# Changing a minibinder against a Xanthomonadales DUF2170 domain-containing protein

Target sequence: MSPLTTTALYGLLAERYRNAPIAIELFEGAEPAINLTLHDFGEMEIQVAASGSQIFVSTVLAPADQVADRNGLNDACMRLNPLNPLSNLGLIQHEGKDTYIIFGELSASSSLDEVDEEIQVLAANTLDAAESLKPFFA

Starting binder: SKEELEVDKAFEEILSKVPDLKEKLEELAEEVGLESIVELAIKQLKKRFKYNKGEDPEAMLEIVEIAFESLMEFLEKEKQ

Backbone model:
């Protein structure tokens, strides 16, 4: 089985989600990416892309400038990450700003069912994290 | 579902094996205003147990103990 490319994955996901409350959009270019908008999760946006042998699934949790206690949050996140099924918290630079994300990784040879599972688990973990980590925010 | 309820009960039984550790963790979290972190950890551990269909509860108990001890250390640091 050949690894999924972003464009191939887009076609498969678009068909799978045809009647679901999920909007899907392909951003083409040198680094193609899929954006999902989950209407049942408060319009949560999830990015999906295949790169080499891996599929990355991610969503923004919060800009870091909204965090009052970054040291506490980072320590908590590192301790919580081993407990999370299929997704983890991280810190990246997004549009020039430090940004907390929740992300997951799969083999590019994963089945569509496994990709869908990752998307659903990541969405649920993001809602739970957003609610539970509020004490660290300004 | 009936299967989900049975896994929920099995997870609560696992927690019932560490009642003193759980209570101490919850008391410390309340003292520092981070009860939601303990609630999240328990929720994520339960999701993990459900993801594995409730298999190997002895391994889950070890994971719970390790997680709770790690959170105790974190909360003690936050108390300062």
């Amino acid at each position: 089985m050949s690894p999924l490319t972003t464009t191939a994955l887009y076609g498969l996901l678009a068909e799978r989600y045809r009647n679901a409350p999920i909007a899907i959009e392909l951003f083409e270019g040198a680094e193609p990416a899929i954006n999902l908008t989950l209407h049942d999760f408060g319009e949560m946006e999830i990015q999906v892309a295949a790169s080499g042998s891996q599929i990355f699934v991610s969503t923004v949790l919060a800009p870091a400038d909204q965090v009052a206690d970054r040291n506490g949050l980072n320590d908590a996140c590192m301790r919580l990450n081993p407990l999370n099924p299929l997704s983890n918290l991280g810190l990246i630079q997004h549009e020039g700003k430090d940004t907390y994300i929740i992300f997951g990784e799969l083999s590019a040879s994963s089945s569509l069912d496994e990709v869908d599972e990752e998307i659903q688990v990541l969405a649920a973990n993001t809602l739970d994290a957003a609610e539970s980590l509020k004490p660290f925010f300004a | 579902s009936k299967e989900e309820l049975e896994v929920d009960k099995a997870f609560e039984e696992i927690l019932s094996k560490v009642p003193d550790l759980k209570e101490k963790l919850e008391e410390l979290a309340e003292e520092v205003g981070l009860e939601s972190i303990v609630e999240l950890a328990i929720k994520q551990l339960k999701k993990r147990f459900k993801y594995n269909k409730g298999e190997d509860p002895e391994a889950m108990l070890e994971i719970v103990e390790i997680a709770f001890e790690s959170l105790m250390e974190f909360l003690e640091k936050e108390k300062q």

All structures and outcomes here are computer predictions, not laboratory measurements.

## p.Lys47Met + p.Arg48Tyr

Q: Binder Lys47 touches target Pro85, hydrogen-bonds to Asn125 and forms a salt bridge with Asp128; binder Arg48 hydrogen-bonds to target Pro82's backbone. How do methionine and tyrosine compare with this starting baseline?

A: Computed binding goes down sharply. Met47 still touches target Pro85 and Asn125, but both positions lose their polar bonds, as does binder Gln44. That network probably matters.

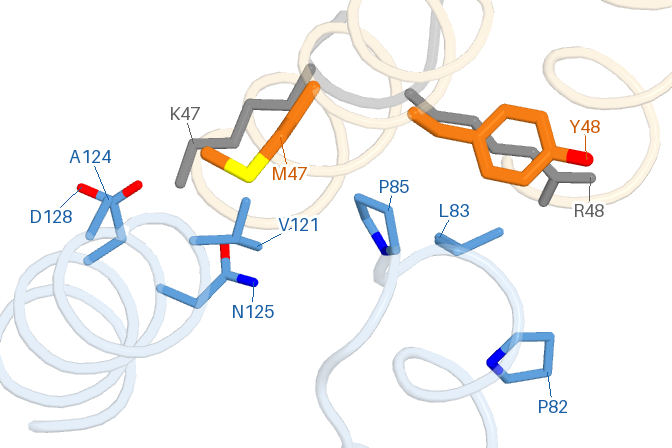
p.Lys47Met + p.Arg48Tyr near target Pro82, Asn125 and Asp128, with old side chains gray, new ones orange and target residues blue. In every panel, a dashed line is a polar contact in that particular model; the discussion ignores those that don't recur across predictions.

## p.Ser36His + p.Ser70Asp

Q: Binder Ser36 hydrogen-bonds to target Ser132's backbone, and binder Ser70 to target Arg79. What follows from histidine and aspartate?

A: The calculation strongly disfavors the candidate and cannot place it reliably. Either site may need serine's small size.

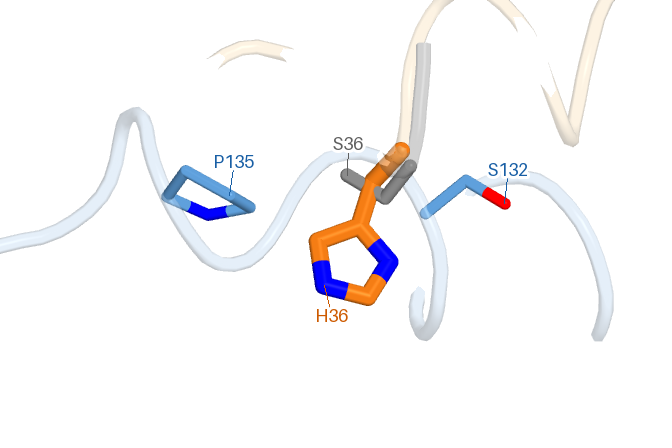
p.Ser36His beside target Ser132 and Pro135.

## p.Arg48Lys + p.Glu78Arg

Q: Binder Arg48 bonds to target Pro82's backbone, while binder Glu78 lies near the like-charged target Asp69. What do lysine and arginine do?

A: Computed binding goes up, making this the baseline. Lys48 keeps the bond and adds contact with target Leu83; Arg78 replaces repulsion with a salt bridge to Asp69. Either could explain the gain.

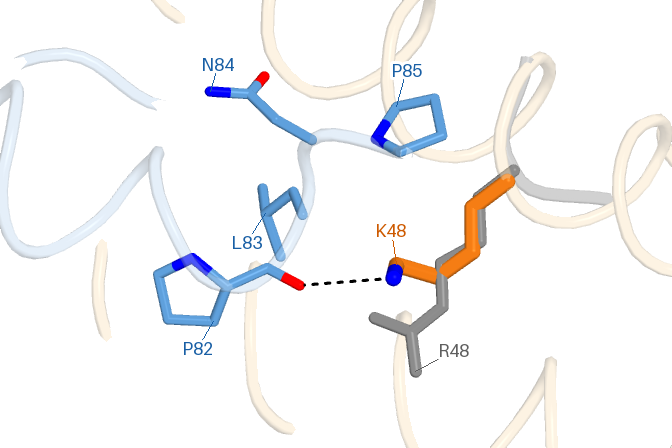
p.Arg48Lys beside target Pro82 and Leu83.

## p.Gln44Tyr + p.Ser70Val

Q: Binder Gln44 touches target Leu83 and hydrogen-bonds to Asn84 and Asn125; binder Ser70 bonds to target Arg79. How do tyrosine and valine fare?

A: Computed binding goes far down. Tyr44 reaches target Leu80 but loses the Asn125 bond, and Val70 bonds to Arg79 through its backbone alone. Added nonpolar contact apparently cannot replace those hydrogen bonds.

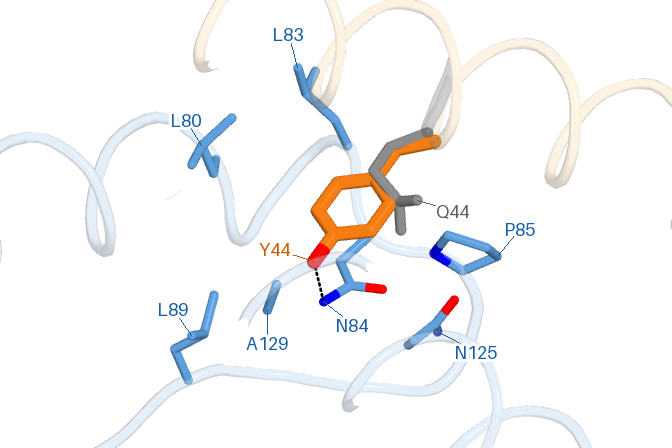
p.Gln44Tyr among target Leu80, Leu83, Asn84 and Asn125.

## p.Asn52Leu + p.Phe74Met

Q: Binder Asn52 has no lasting target contact; binder Phe74 rests against target Asp75, Ala76, Arg79 and Phe136. What happens with leucine and methionine?

A: The calculation favors this candidate, which becomes the baseline. Met74 gives up target Phe136, while binder Leu40 shifts from target Leu133 to Leu80 and binder Glu73 meets target Arg79. Flexible methionine may let the helices settle, though Leu52, still off the interface, could stabilize its helix.

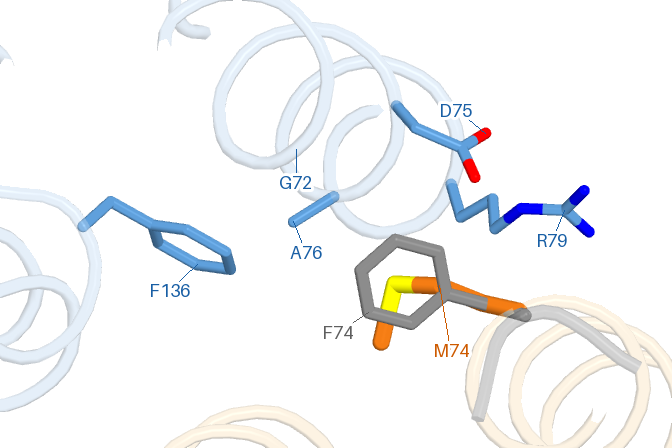
p.Phe74Met near target Asp75, Ala76, Arg79 and Phe136.

## p.Ser36Leu + p.Ala41Phe

Q: Binder Ser36 bonds to target Ser132, and binder Ala41 grazes target Leu80 and Leu83. What do leucine and phenylalanine bring?

A: Computed binding goes down steeply. Phe41 contacts target Arg79, Leu80 and Leu83, but Leu36 has no hydroxyl to bond with Ser132. That loss, or crowding by the ring, may be responsible.

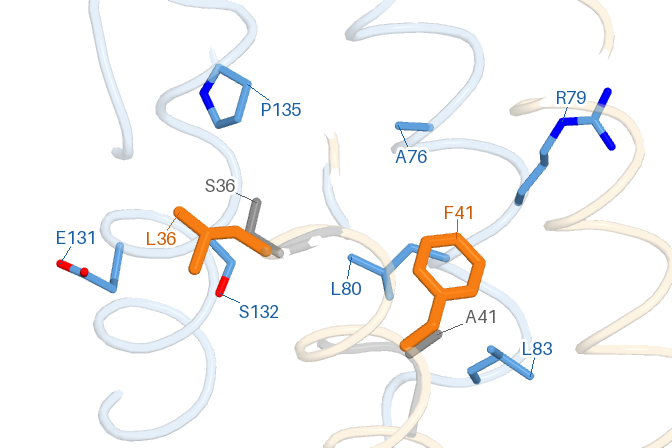
p.Ser36Leu + p.Ala41Phe near target Arg79, Leu80, Leu83 and Ser132.

## p.Ile37Tyr + p.Lys48Ile

Q: Binder Ile37 nestles against target Leu133 and Phe136; binder Lys48 bonds to target Pro82 and touches Leu83. How do tyrosine and isoleucine compare?

A: The candidate is disfavored by the calculation. Tyr37 trades target Phe136 for a hydrogen bond to Ala76's backbone, and Ile48 keeps only Leu83. The new bond seemingly does not repay the losses.

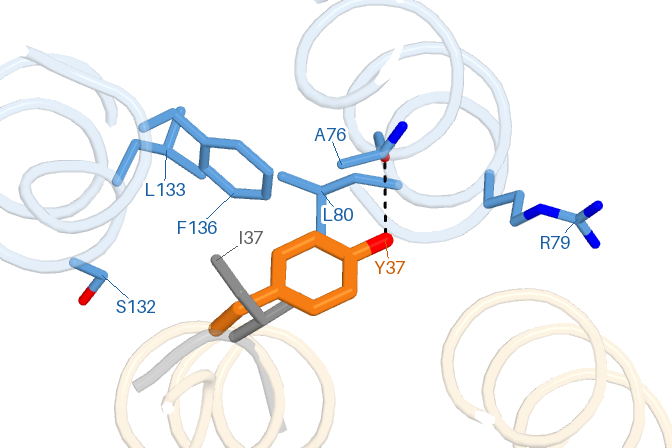
p.Ile37Tyr among target Ala76, Leu133 and Phe136.

## p.Leu40Met + p.Glu73Met

Q: Binder Leu40 contacts target Leu80, Asp128 and Ser132, and binder Glu73 leans on target Arg79. What do two methionines do?

A: Computed binding goes down. Met40 exchanges target Asp128 for Ala129, and Met73 only brushes Arg79. Leucine's branched shape may fit better, or glutamate's charge may help.

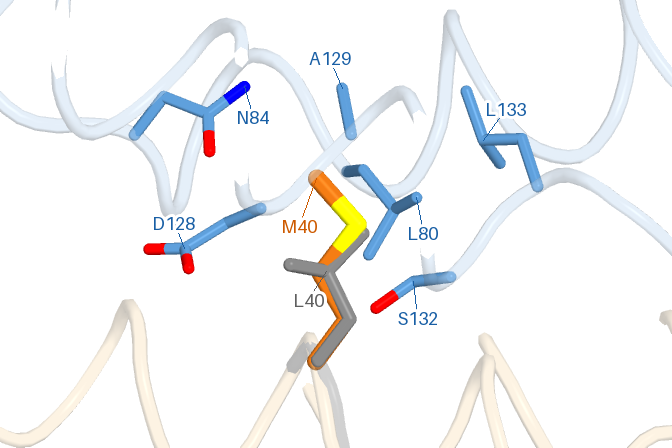
p.Leu40Met among target Leu80, Asp128, Ala129 and Ser132.

## p.Leu45Ser + p.Arg78Leu

Q: Binder Leu45 touches target Leu83, and binder Arg78 pairs with target Asp69. What results from serine and leucine?

A: Computed binding holds about level, and the baseline stays. Leu45's contact fades and the salt bridge disappears, while binder Leu71 gains target Arg79 and Leu80. Either the lost contacts are dispensable or this shift compensates.

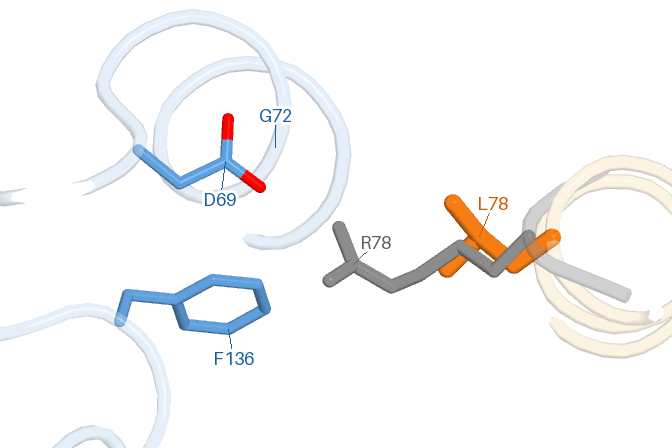
p.Arg78Leu near target Asp69.

## p.Lys43Arg + p.Ser70Arg

Q: Binder Lys43 forms a salt bridge with target Asp128, and binder Ser70 bonds to target Arg79. How does arginine fare at both?

A: The calculation heavily disfavors it. Arg43 preserves the bridge, but Arg70 loses serine's bonds and brings bulk and positive charge near target Arg79, making it the likelier cause.

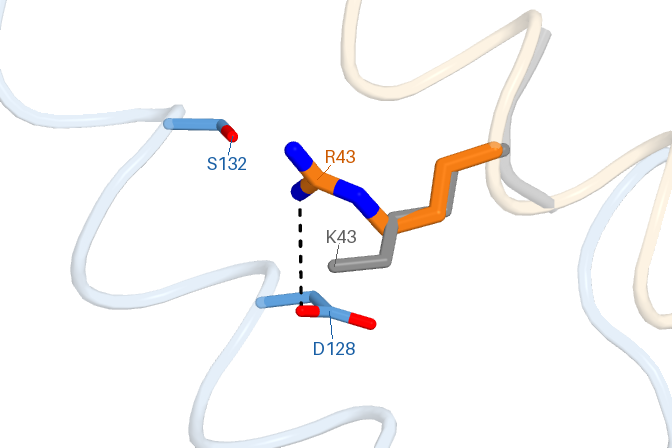
p.Lys43Arg beside target Asp128 and Ser132.

## p.Lys43His + p.Ala67Ile

Q: Binder Lys43 pairs with target Asp128, and binder Ala67 sits against target Leu83. What about histidine and isoleucine?

A: Computed binding goes down a long way. His43, usually uncharged, offers target Asp128 a hydrogen bond in place of the salt bridge. Ile67 still touches Leu83 but might crowd it.

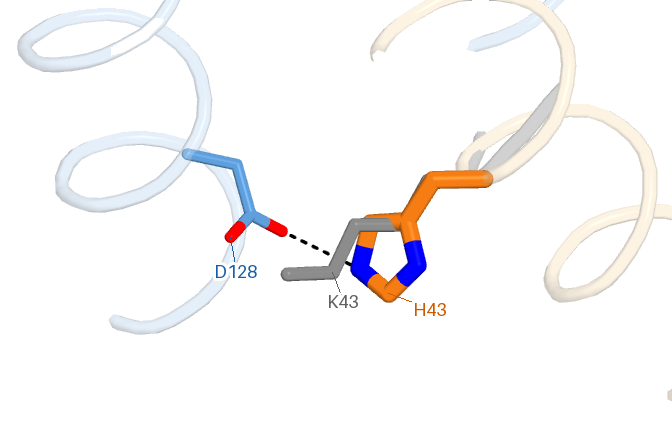
p.Lys43His beside target Asp128.

## p.Ser16Gly + p.Ile37Val

Q: Binder Ser16 makes no steady contact with the target; binder Ile37 touches target Leu133 and Phe136. What effect do glycine and valine have?

A: The calculation sees little difference, so the baseline stands. Val37 keeps target Phe136, and binder Leu40 takes over Leu133, plausibly covering for the shorter side chain.

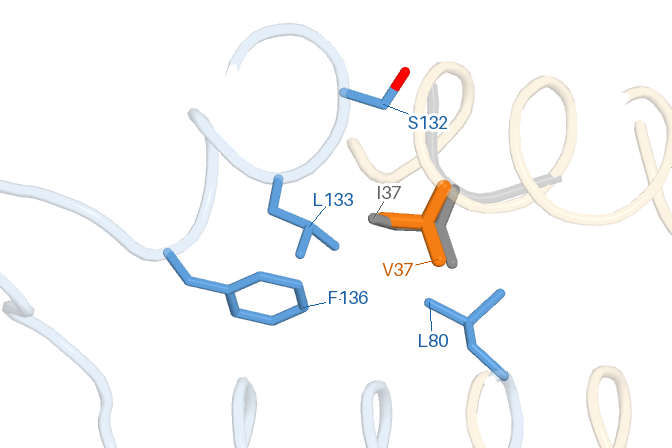
p.Ile37Val near target Leu133 and Phe136.

## p.Ile37Lys + p.Leu40Arg

Q: Binder Ile37 and Leu40 together cover target Leu80, Asp128, Ser132, Leu133 and Phe136. How do lysine and arginine perform?

A: Computed binding goes down drastically, with no dependable arrangement of the complex. Burying charges against this largely hydrophobic patch is probably costly.

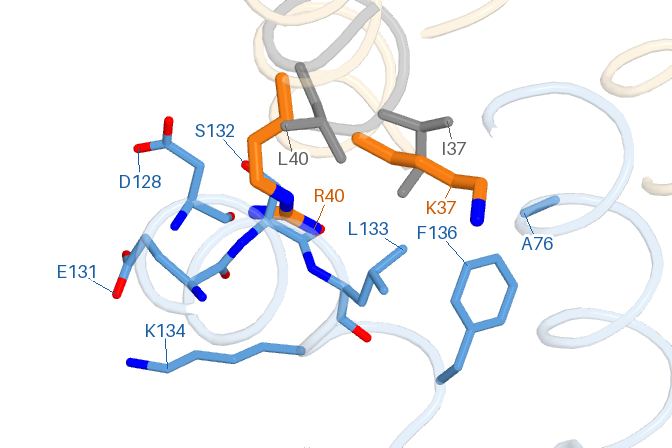
p.Ile37Lys + p.Leu40Arg overlaid on the baseline's pose, near target Asp128, Leu133 and Phe136.

## p.Ser36Tyr + p.Lys77Trp

Q: Binder Ser36 bonds to target Ser132, while binder Lys77 lies near the like-charged target Arg79. What do two aromatics do?

A: The pair is strongly disfavored by the calculation. Trp77 removes the repulsion but finds no stable contact. Tyr36 touches target Ser132 without the hydrogen bond, again suggesting that serine's fit matters.

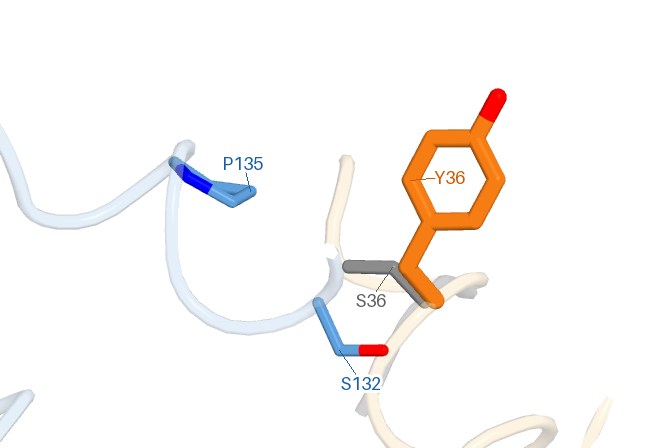
p.Ser36Tyr beside target Ser132 and Pro135.

## p.Ser36Val + p.Met74Asn

Q: Binder Ser36 bonds to target Ser132, and binder Met74 lies across target Asp75, Ala76 and Arg79. What follows from valine and asparagine?

A: Computed binding goes far down, and the binder's placement becomes uncertain. Valine lacks the hydroxyl and asparagine is shorter and polar, so both footholds may suffer.

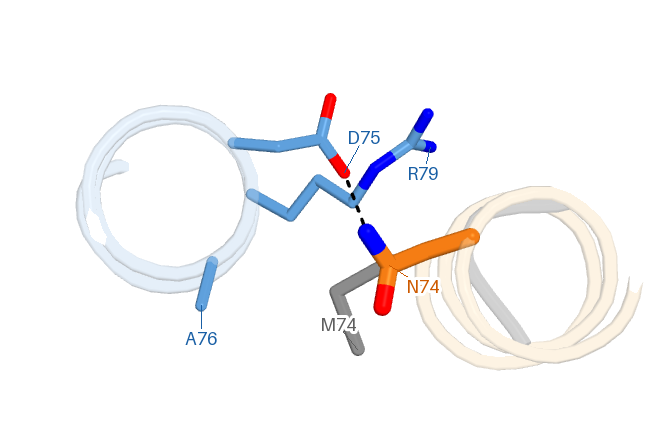
p.Met74Asn near target Asp75, Ala76 and Arg79.

## p.Glu73Gln + p.Lys77Arg

Q: Binder Glu73 touches target Arg79, and binder Lys77 holds a like charge nearby. How do glutamine and arginine compare?

A: Computed binding is essentially unchanged, as is the baseline. Gln73 only skims target Arg79 and Arg77 retains the repulsion, suggesting that Glu73's charge contributes little.

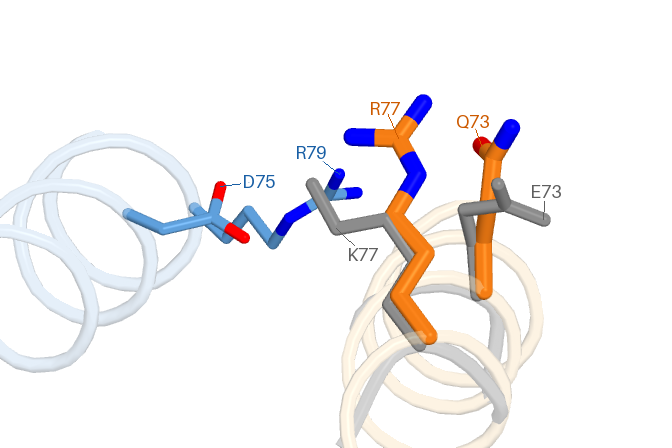
p.Glu73Gln + p.Lys77Arg near target Asp75 and Arg79.

## p.Leu34Lys + p.Leu71Glu

Q: Binder Leu34 rests on target Pro135 and Phe136, and binder Leu71 grazes target Arg79. What do lysine and glutamate do?

A: The calculation disfavors them by a wide margin and finds no trustworthy binding position. The charges could disrupt hydrophobic contact with the target or the binder's own core.

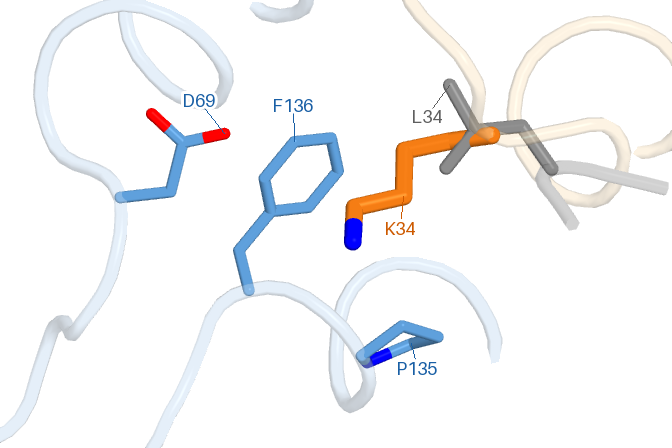
p.Leu34Lys near target Pro135 and Phe136.

## What the predictions favor

The best design carries p.Arg48Lys + p.Asn52Leu + p.Phe74Met + p.Glu78Arg. Its computed binding is far above the starting binder's, and its interface is confidently predicted.

Final binder: SKEELEVDKAFEEILSKVPDLKEKLEELAEEVGLESIVELAIKQLKKKFKYLKGEDPEAMLEIVEIAFESLMEMLEKRKQ

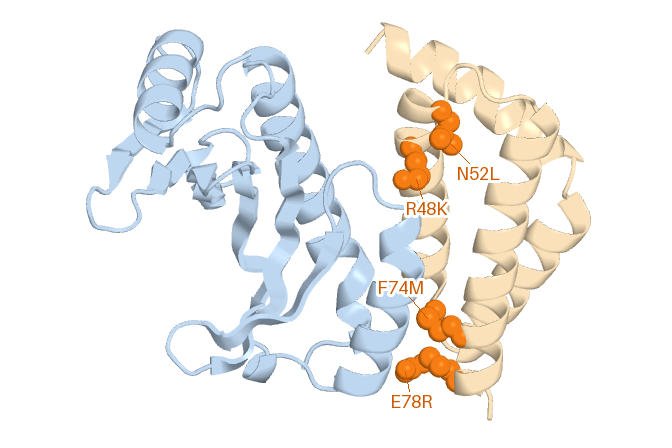
The final complex, with the target pale blue, the binder pale orange and changed side chains as orange spheres.

Because changes came in pairs, each position's role is an inference. The binder's third and fourth helices carry the interface. The predictions favor hydrophobic side chains at binder positions 34, 37 and 40, facing target Leu80, Leu133, Pro135 and Phe136: leucine at 34 and 40, isoleucine or valine at 37. Methionine suits position 74, against target Ala76 and Arg79.

They also favor precise polar partners. Binder Ser36 and Ser70 bond to target Ser132 and Arg79, and every candidate replacing either is strongly disfavored. Binder Lys43 and Lys47 pair with target Asp128, Gln44 bonds to target Asn84 and Asn125, and Lys48 to target Pro82's backbone. Binder positions 45, 73 and 78 appear more forgiving.

The calculation argues against charging the hydrophobic patch, enlarging either serine, or trading these polar bonds for nonpolar bulk.